Redesigning an antibody Fv against ClpS

The target is ClpS, an adaptor of the bacterial Clp protease, from a Lentimicrobiaceae bacterium.

Target sequence: MGTKEKTSVTPEVVEKEADLKNLILYNDDYNTFDFIIDSLVEVCGHDHNQAENCAIIAHHKGKCHIKKGNMDVIRPIYVEMTNRQITVEIV

Starting Fv: VH: QVQLVESGGGLVQPGGSLRLSCAASGFKVKDYEMSWVRQAPGKGLEWVSAISGILGNTYYADSVKGRFTISRDNSKNTLYLQMNSLRAEDTAVYYCARLGVVVSEDDGSAVWGQGTLVTVSS VL: QSALTQPASVSGSPGQSITISCTGTSSDVERLGPFSWYQQHPGKAPKLMIYGVSDRASGVSNRFSGSKSGNTASLTISGLQAGDEADYYCSSQERSSSRTVFGTGTKVEIK

Co-folded model of the target and the binder:
Amino acid sequence: MGTKEKTSVTPEVVEKEADLKNLILYNDDYNTFDFIIDSLVEVCGHDHNQAENCAIIAHHKGKCHIKKGNMDVIRPIYVEMTNRQITVEIV
Amino acid sequence: QVQLVESGGGLVQPGGSLRLSCAASGFKVKDYEMSWVRQAPGKGLEWVSAISGILGNTYYADSVKGRFTISRDNSKNTLYLQMNSLRAEDTAVYYCARLGVVVSEDDGSAVWGQGTLVTVSS
Amino acid sequence: QSALTQPASVSGSPGQSITISCTGTSSDVERLGPFSWYQQHPGKAPKLMIYGVSDRASGVSNRFSGSKSGNTASLTISGLQAGDEADYYCSSQERSSSRTVFGTGTKVEIK
């Protein structure tokens, strides 16, 4: 049983957990690993190791969580990844 | 409601310049790929230019590259097309469009304005 | 940039089915993403009918269906009606960019 300390916030509002969305990457059969990794870095803001790990997880487990945030953060990322023909879902 | 409204079309001489505007409502242009598509009288649709959402990368058809510049002002939620060195073959109705996939309620929807006519003639 | 090739016109009788083809080059299979179809009546902006090869846009009748085989996408209109007379354009986008390609356009005529 653990207690988490809630961090004080500045005047900018901290997003409530119920308002946060998750972006999930799904495996596909036509994009290369390199293209997926480059897209995760460029669009989602991953470093290379994080992107490589996500691509491997999606390949082996079928899907991987790649970003969490409010819709203002998730929407433009979802649109760009989908325009690149990369299969993603907002949950 | 989701809407796009073009303005700035008109009659211009060859070699002249014109700036088209596209006011968006009901969504944020910064979140989406936005495009200009033109249609000469009695002709088909021709893609002209686009700007990506998150990265702001710009793309141009070969026929306009170097003469046209797409831009946006996210604070005004407005897309622009600066057209320089205009030629007779640029005469067309210019549409502003959101052609890509949308999120949630508008999944699979494309949004087009009603178009603004540009006539390049002596 | 290149255009996707469509027949200039296709005609059919009321109640019949017609199919409009949209053909790219063999290299377009790798270069382009899923196909969309637009309907345009005279003096109007285009209206999205089909996206993702076969998905109908919101409010579009199930009389409209899309499919793809190789470098050719197809739009089929069943139960042809007078309101279906319009120009139809296929469209796709280059992978990894915002470059869009439109087809040459097809006029659908009801005889």

The site spans helical residues, including Phe35, Glu42 and much of the stretch from Asp72 to Arg84, and loop residues such as Tyr30 and Gln85. Binder residues carry H: (heavy) or L: (light), and unprefixed residues are the target's. Numbering is sequential along each chain. All structures and outcomes are model predictions, untested at the bench. Each variant is built on the incumbent, the best design so far.

1. Versus the incumbent, H:p.Lys28Thr/H:p.Ile54Leu is predicted to bind worse. In the starting design, H:Lys28 in CDR-H1 forms a salt bridge with Asp72, and H:Ile54 in CDR-H2 rests against Glu80. Threonine cannot supply that charge, but the variant has no reliable pose, and neither change can be blamed individually.

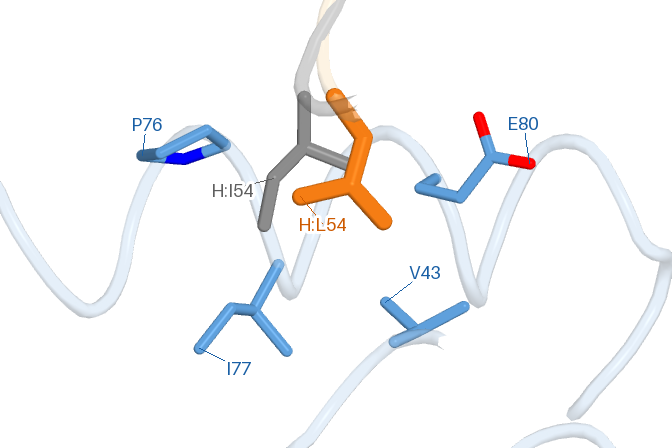
H:p.Ile54Leu overlaid on the earlier pose near Val43, Pro76, Ile77 and Glu80, with the old side chain gray, the new one orange and target residues blue. In every panel, a dashed line is a polar contact in that particular model; the text follows the consensus of the predictions, so the two can differ.

2. Against the target, H:p.Leu55Val/L:p.Val53Asp/L:p.Ser96Tyr makes for a far worse predicted binder. Beforehand, H:Leu55 in CDR-H2 lies against Glu42, L:Ser96 in CDR-L3 meets Phe35, and L:Val53 in CDR-L2 has no stable contact. The new complex cannot be placed with confidence, so the cause stays open.

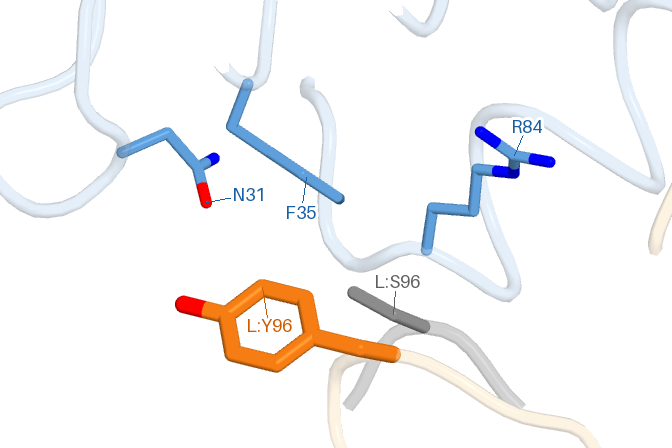
L:p.Ser96Tyr overlaid on the earlier pose near Asn31, Phe35 and Arg84.

3. The L:p.Asp55Lys/L:p.Gln93Lys/L:p.Ser98Gln variant outperforms the incumbent in predicted binding. In CDR-L3, L:Gln93 only grazes Asn83, whereas L:Lys93 hydrogen-bonds through its backbone to Gln85. L:Gln98 brushes Asn83, Arg84 and Gln85, where serine made no lasting contact. L:55 in CDR-L2 stays out of the interface. Better polar contact around Gln85 may explain the gain, and all three changes carry forward.

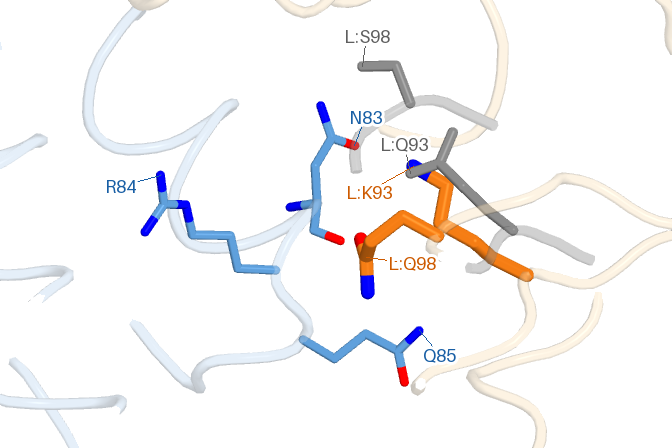
L:p.Gln93Lys/L:p.Ser98Gln beside Asn83, Arg84 and Gln85.

4. Versus the incumbent, H:p.Ile54Leu alone is predicted to bind better and is kept. Isoleucine rests on Glu80, while leucine, branching farther from the backbone, settles against Val43, Pro76 and Ile77. This nonpolar patch is a more natural partner for a hydrocarbon side chain. The result casts suspicion on H:p.Lys28Thr in variant 1, although the light chain also differs.

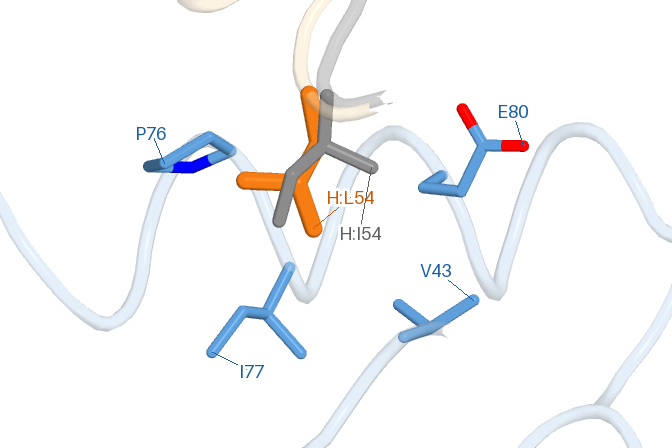
H:p.Ile54Leu with Val43, Pro76, Ile77 and Glu80.

5. Against the target, H:p.Glu105Ala/L:p.Gly33Thr makes for a much worse binder in the model. Alanine removes the salt bridge from H:Glu105 in CDR-H3 to Lys21. In CDR-L1, threonine presses against Gln85, which glycine only skimmed. The lost charge pair, or loss of glycine's backbone freedom, may outweigh the added packing.

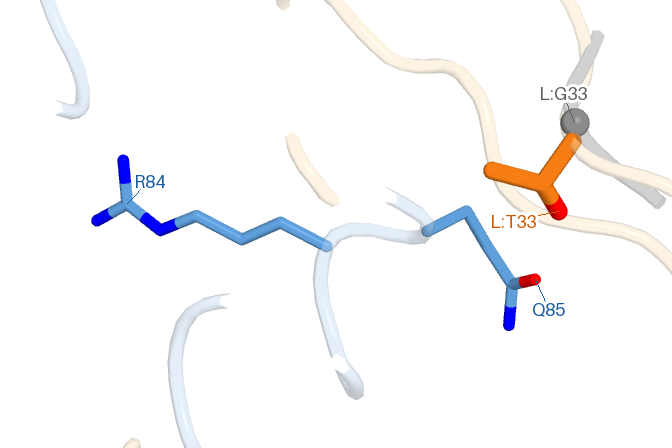
L:p.Gly33Thr near Arg84 and Gln85, with the old binder overlaid on the new pose.

6. The H:p.Leu55Arg variant's predicted binding falls far below the incumbent's. Leucine packs against Glu42. Arginine might seem a good match for that acid, yet it hydrogen-bonds to the Glu42 backbone without forming a salt bridge. Nonpolar packing appears to be worth more here than a long, charged side chain.

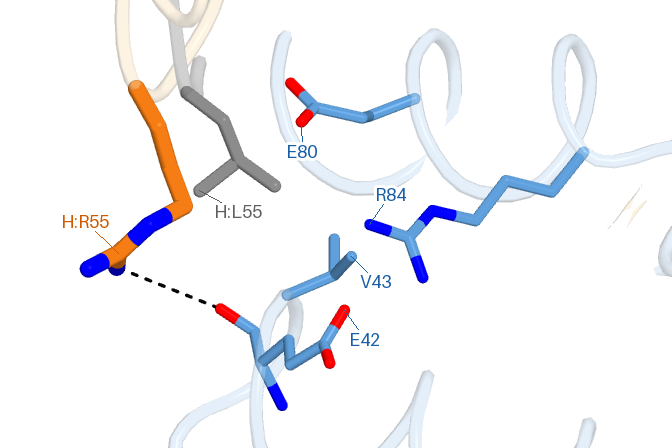
H:p.Leu55Arg among Glu42, Val43, Glu80 and Arg84.

7. Versus the incumbent, H:p.Asp31Pro is expected to bind far worse. H:Asp31 in CDR-H1 both packs against Arg75 and pairs with its charge. Proline removes the acid and constrains the backbone, and either effect could matter. No dependable pose emerges to distinguish them.

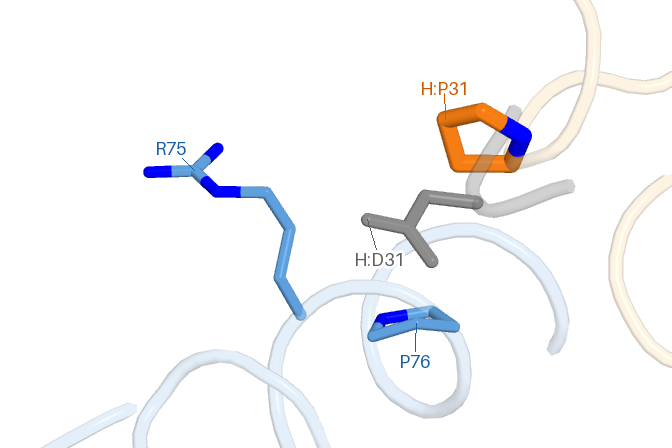
H:p.Asp31Pro near Arg75 and Pro76.

8. Against the target, H:p.Val103Tyr makes for a far worse predicted binder. Valine in CDR-H3 sits against Tyr78, and the larger ring extends to Met71 and Ile90 as well. However, H:Val101 loses its packing on Val79, and H:Asp106 loses its salt bridge with Arg75. The extra bulk probably displaces the surrounding loop.

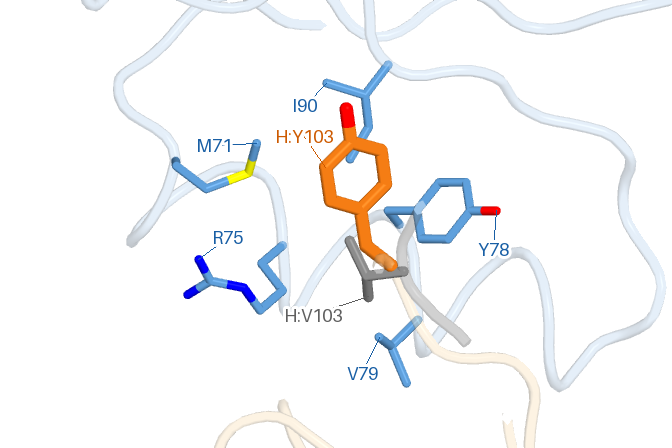
H:p.Val103Tyr with Met71, Arg75, Tyr78, Val79 and Ile90.

9. The H:p.Asn57Lys/H:p.Glu105Asp variant underperforms the incumbent in predicted binding. In CDR-H2, asparagine's faint contact with Glu42 becomes a lysine salt bridge, but the new charge sits close to Arg84. The shorter H:Asp105 no longer pairs with Lys21. Elsewhere, L:Gly33 gains a backbone hydrogen bond to Gln85 while L:Arg95 loses its bond to Asn31. Repulsion and lost bonds plausibly outweigh the gains.

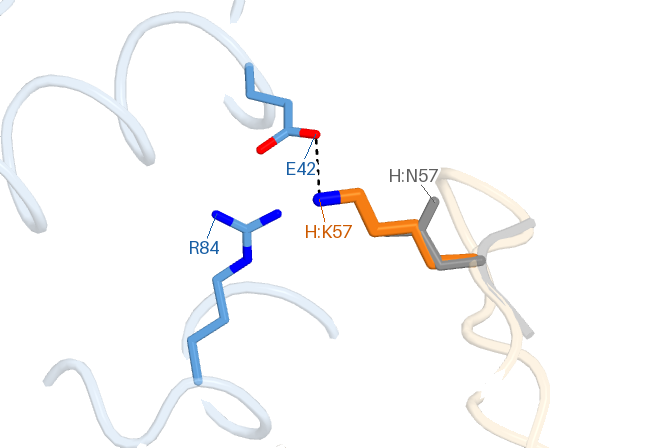
H:p.Asn57Lys near Glu42 and Arg84.

10. Versus the incumbent, H:p.Val101Thr/L:p.Leu32Phe/L:p.Gln98Glu is modelled to bind far worse. H:Val101 in CDR-H3 nestles against Tyr78, Val79 and Thr82, and the similarly shaped threonine trades this packing for a hydrogen bond to Asn83. L:Phe32 loses leucine's light touch on Gln85, L:Glu98 only grazes Arg84, and the H:Asp106 salt bridge with Arg75 disappears. Lost nonpolar packing is a likely contributor, though not isolated.

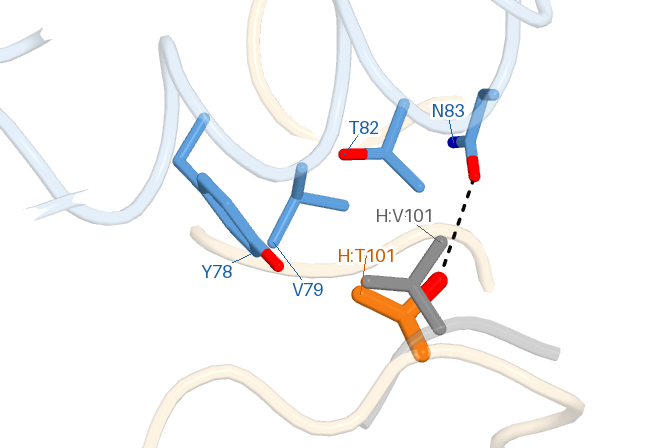
H:p.Val101Thr with Tyr78, Val79, Thr82 and Asn83.

11. Against the target, H:p.Leu55Val/L:p.Val29Ile/L:p.Ser96Tyr makes for a better predicted binder, and all three changes are retained. H:Val55 keeps leucine's Glu42 contact and adds Val43 and Glu80. Its backbone, the H:Leu54 backbone and H:Ser52 all hydrogen-bond to Glu80, suggesting that the smaller residue lets CDR-H2 sit closer. L:Ser96 had no steady partner in the incumbent, whereas tyrosine packs against Phe35 and bonds to the backbone of Tyr30 and Thr32. L:29 stays away from the target. The gain comes despite H:Asp31 and H:Tyr32 losing their hold on Arg75. Two of these changes also appear in variant 2, so that outcome may reflect L:p.Val53Asp or the earlier background.

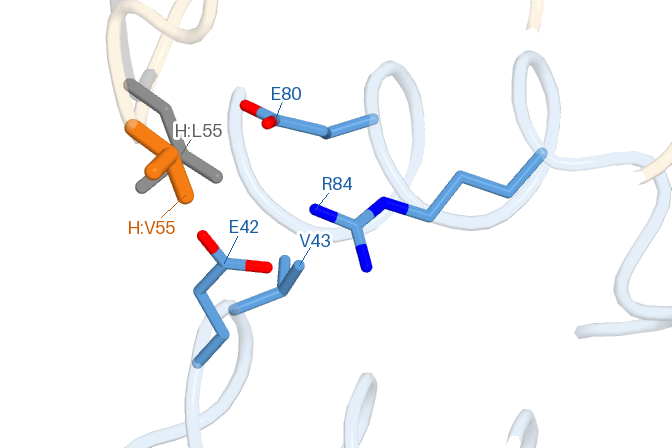
H:p.Leu55Val among Glu42, Val43, Glu80 and Arg84.

12. The L:p.Ala57Pro/L:p.Tyr96Ser/L:p.Gln98Tyr variant is predicted to underperform the incumbent. Serine at L:96 gives up tyrosine's packing and hydrogen bonds. L:Tyr98 lies against Arg84 as glutamine did, and L:57 in CDR-L2 remains out of contact. Heavy-chain contacts shift in both directions, and L:Lys93 loses its bond to the Asn83 backbone. Removing L:Tyr96 is the most evident cost.

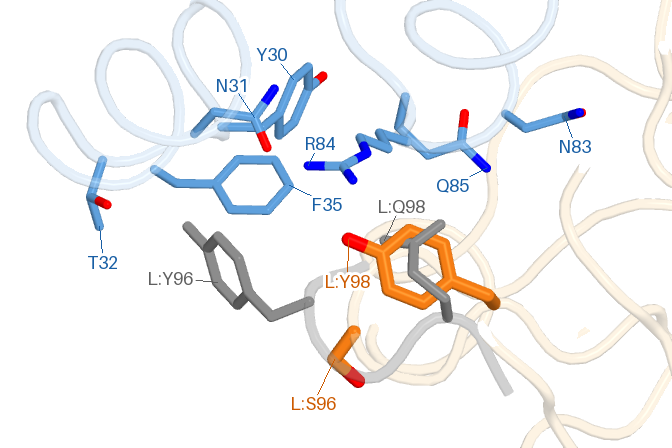
L:p.Gln98Tyr/L:p.Tyr96Ser with Tyr30, Thr32, Phe35 and Arg84.

13. Versus the incumbent, H:p.Val55Thr/L:p.Tyr96Ser/L:p.Gln98Ser is predicted to bind far worse. Threonine swaps a valine methyl for a hydroxyl and only skims Glu42, Glu80 and Arg84. The Glu80 hydrogen bonds from H:52, H:54 and H:55 vanish. Neither new serine holds the target, so the Phe35 and Arg84 packing goes too. H:Tyr32 regains Arg75, apparently too little to offset losses on both chains.

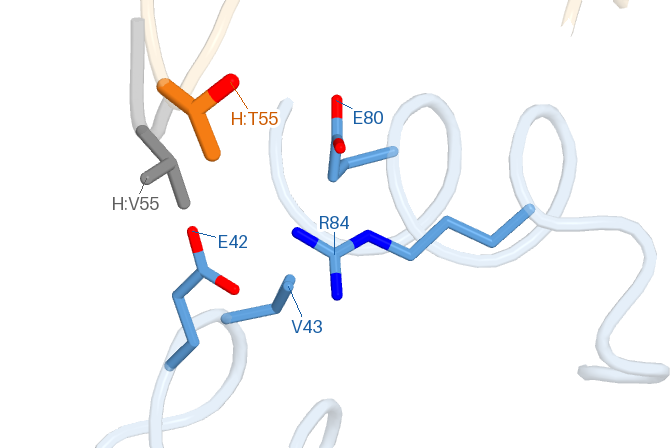
H:p.Val55Thr among Glu42, Val43, Glu80 and Arg84.

14. Against the target, H:p.Val29Phe/H:p.Ser109Gly makes for a better binder by prediction and becomes the incumbent. Neither position, in CDR-H1 and CDR-H3 respectively, has a stable target contact before or after. Nearby, H:Lys28 and H:Asp31 gain packing against Arg75, although the lysine brings a like charge close. An indirect effect on loop shape is plausible, but the contacts do not show which change is responsible.

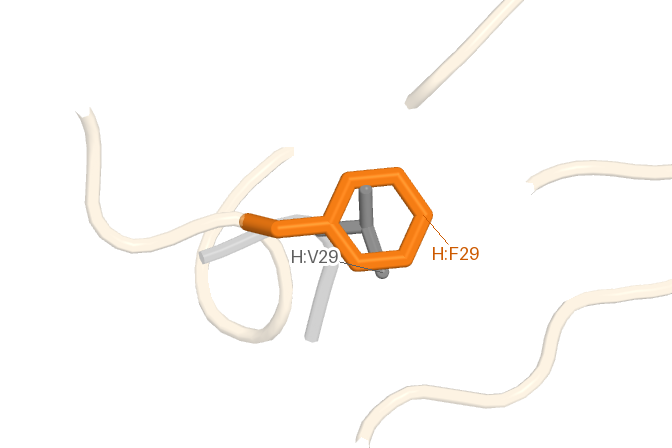
H:p.Val29Phe, with no target residue close enough to draw.

15. The H:p.Val55His/H:p.Val103Trp/L:p.Glu30Ile variant's computed binding trails the incumbent's by a wide margin. Histidine exchanges valine's packing and Glu80 bond for a hydrogen bond to the Glu42 backbone, much like arginine in variant 6. Tryptophan keeps Tyr78 and reaches Met71 and Ile90 but leaves Arg75, echoing variant 8. L:30 only brushes Tyr30 either way. H:Ser52 loses its Glu80 bond, H:Lys28 leaves Arg75, and H:Glu33 comes close to the like-charged Glu80. Both larger heavy-chain residues may be poorly accommodated.

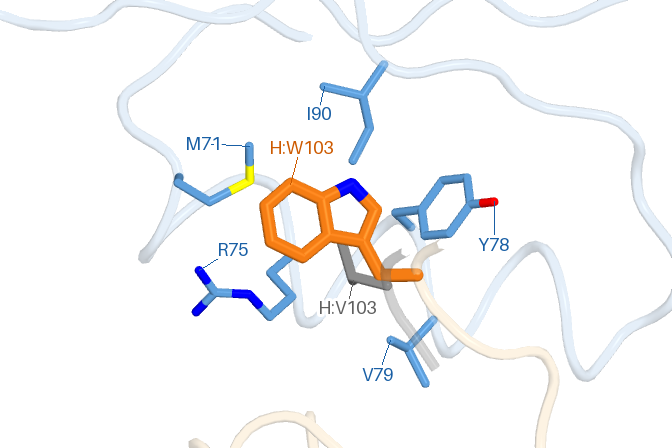
H:p.Val103Trp with Met71, Arg75, Tyr78, Val79 and Ile90.

16. Versus the incumbent, H:p.Gly100Tyr/L:p.Tyr96Arg is expected to bind worse. L:Arg96 merely grazes Thr32, replacing neither tyrosine's Phe35 packing nor its hydrogen bonds. In CDR-H3, H:Tyr100 adds only a faint Thr82 contact to glycine's brush with Asn83, while neighbouring H:Val101 loses its backbone bond to Asn83. Either change could account for the decline.

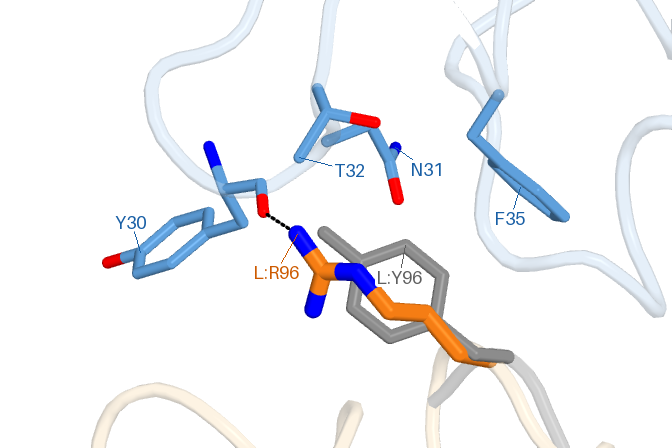
L:p.Tyr96Arg with Tyr30, Asn31, Thr32 and Phe35.

The best design overall is variant 14, which accumulates the changes from variants 3, 4, 11 and 14. It is predicted to bind far better than the starting Fv, with a confidently modelled interface.

Final Fv: VH: QVQLVESGGGLVQPGGSLRLSCAASGFKFKDYEMSWVRQAPGKGLEWVSAISGLVGNTYYADSVKGRFTISRDNSKNTLYLQMNSLRAEDTAVYYCARLGVVVSEDDGGAVWGQGTLVTVSS VL: QSALTQPASVSGSPGQSITISCTGTSSDIERLGPFSWYQQHPGKAPKLMIYGVSKRASGVSNRFSGSKSGNTASLTISGLQAGDEADYYCSSKERYSQRTVFGTGTKVEIK

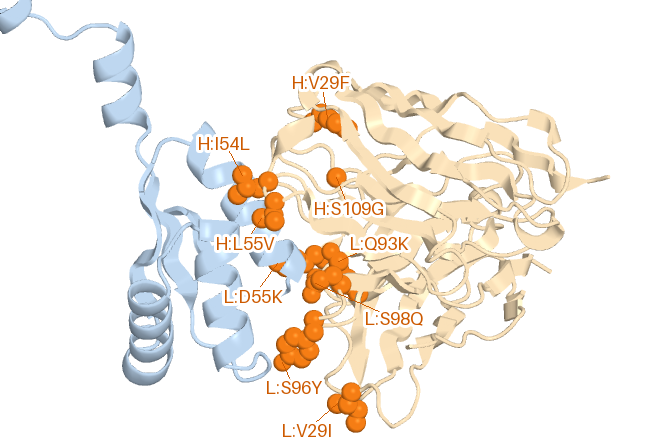
The final complex, with the target pale blue, the binder pale orange and side chains that differ from the start as orange spheres.

Against ClpS, the predictions favor modest nonpolar side chains along the helices. Leucine at H:54 fits Val43, Pro76 and Ile77. Valine at H:55 packs against Glu42, Val43 and Glu80, with H:Ser52 and the loop backbone hydrogen-bonding to Glu80. Valines at H:101 and H:103 cover Thr82, Tyr78 and Arg75. At the edge, charges are complementary, with H:Lys28 facing Asp72 and H:Asp31 facing Arg75 beside H:Tyr32.

On the light chain, the predictions favor tyrosine at L:96, offering a ring to Phe35 and a hydroxyl to the backbone of Tyr30 and Thr32. L:Gly33, L:Lys93 and L:Gln98 engage the stretch from Asn83 to Gln85. Several of these preferences rest on combined changes and are less certain.

The clearest things to avoid are arginine at H:55, tyrosine at H:103 and proline at H:31. Combined variants also argue against polar residues at H:55 or H:101, tryptophan at H:103, lysine at H:57 near Arg84, and removing L:Tyr96 or H:Glu105. In these models, a new contact is seldom worth the loss of established packing around it.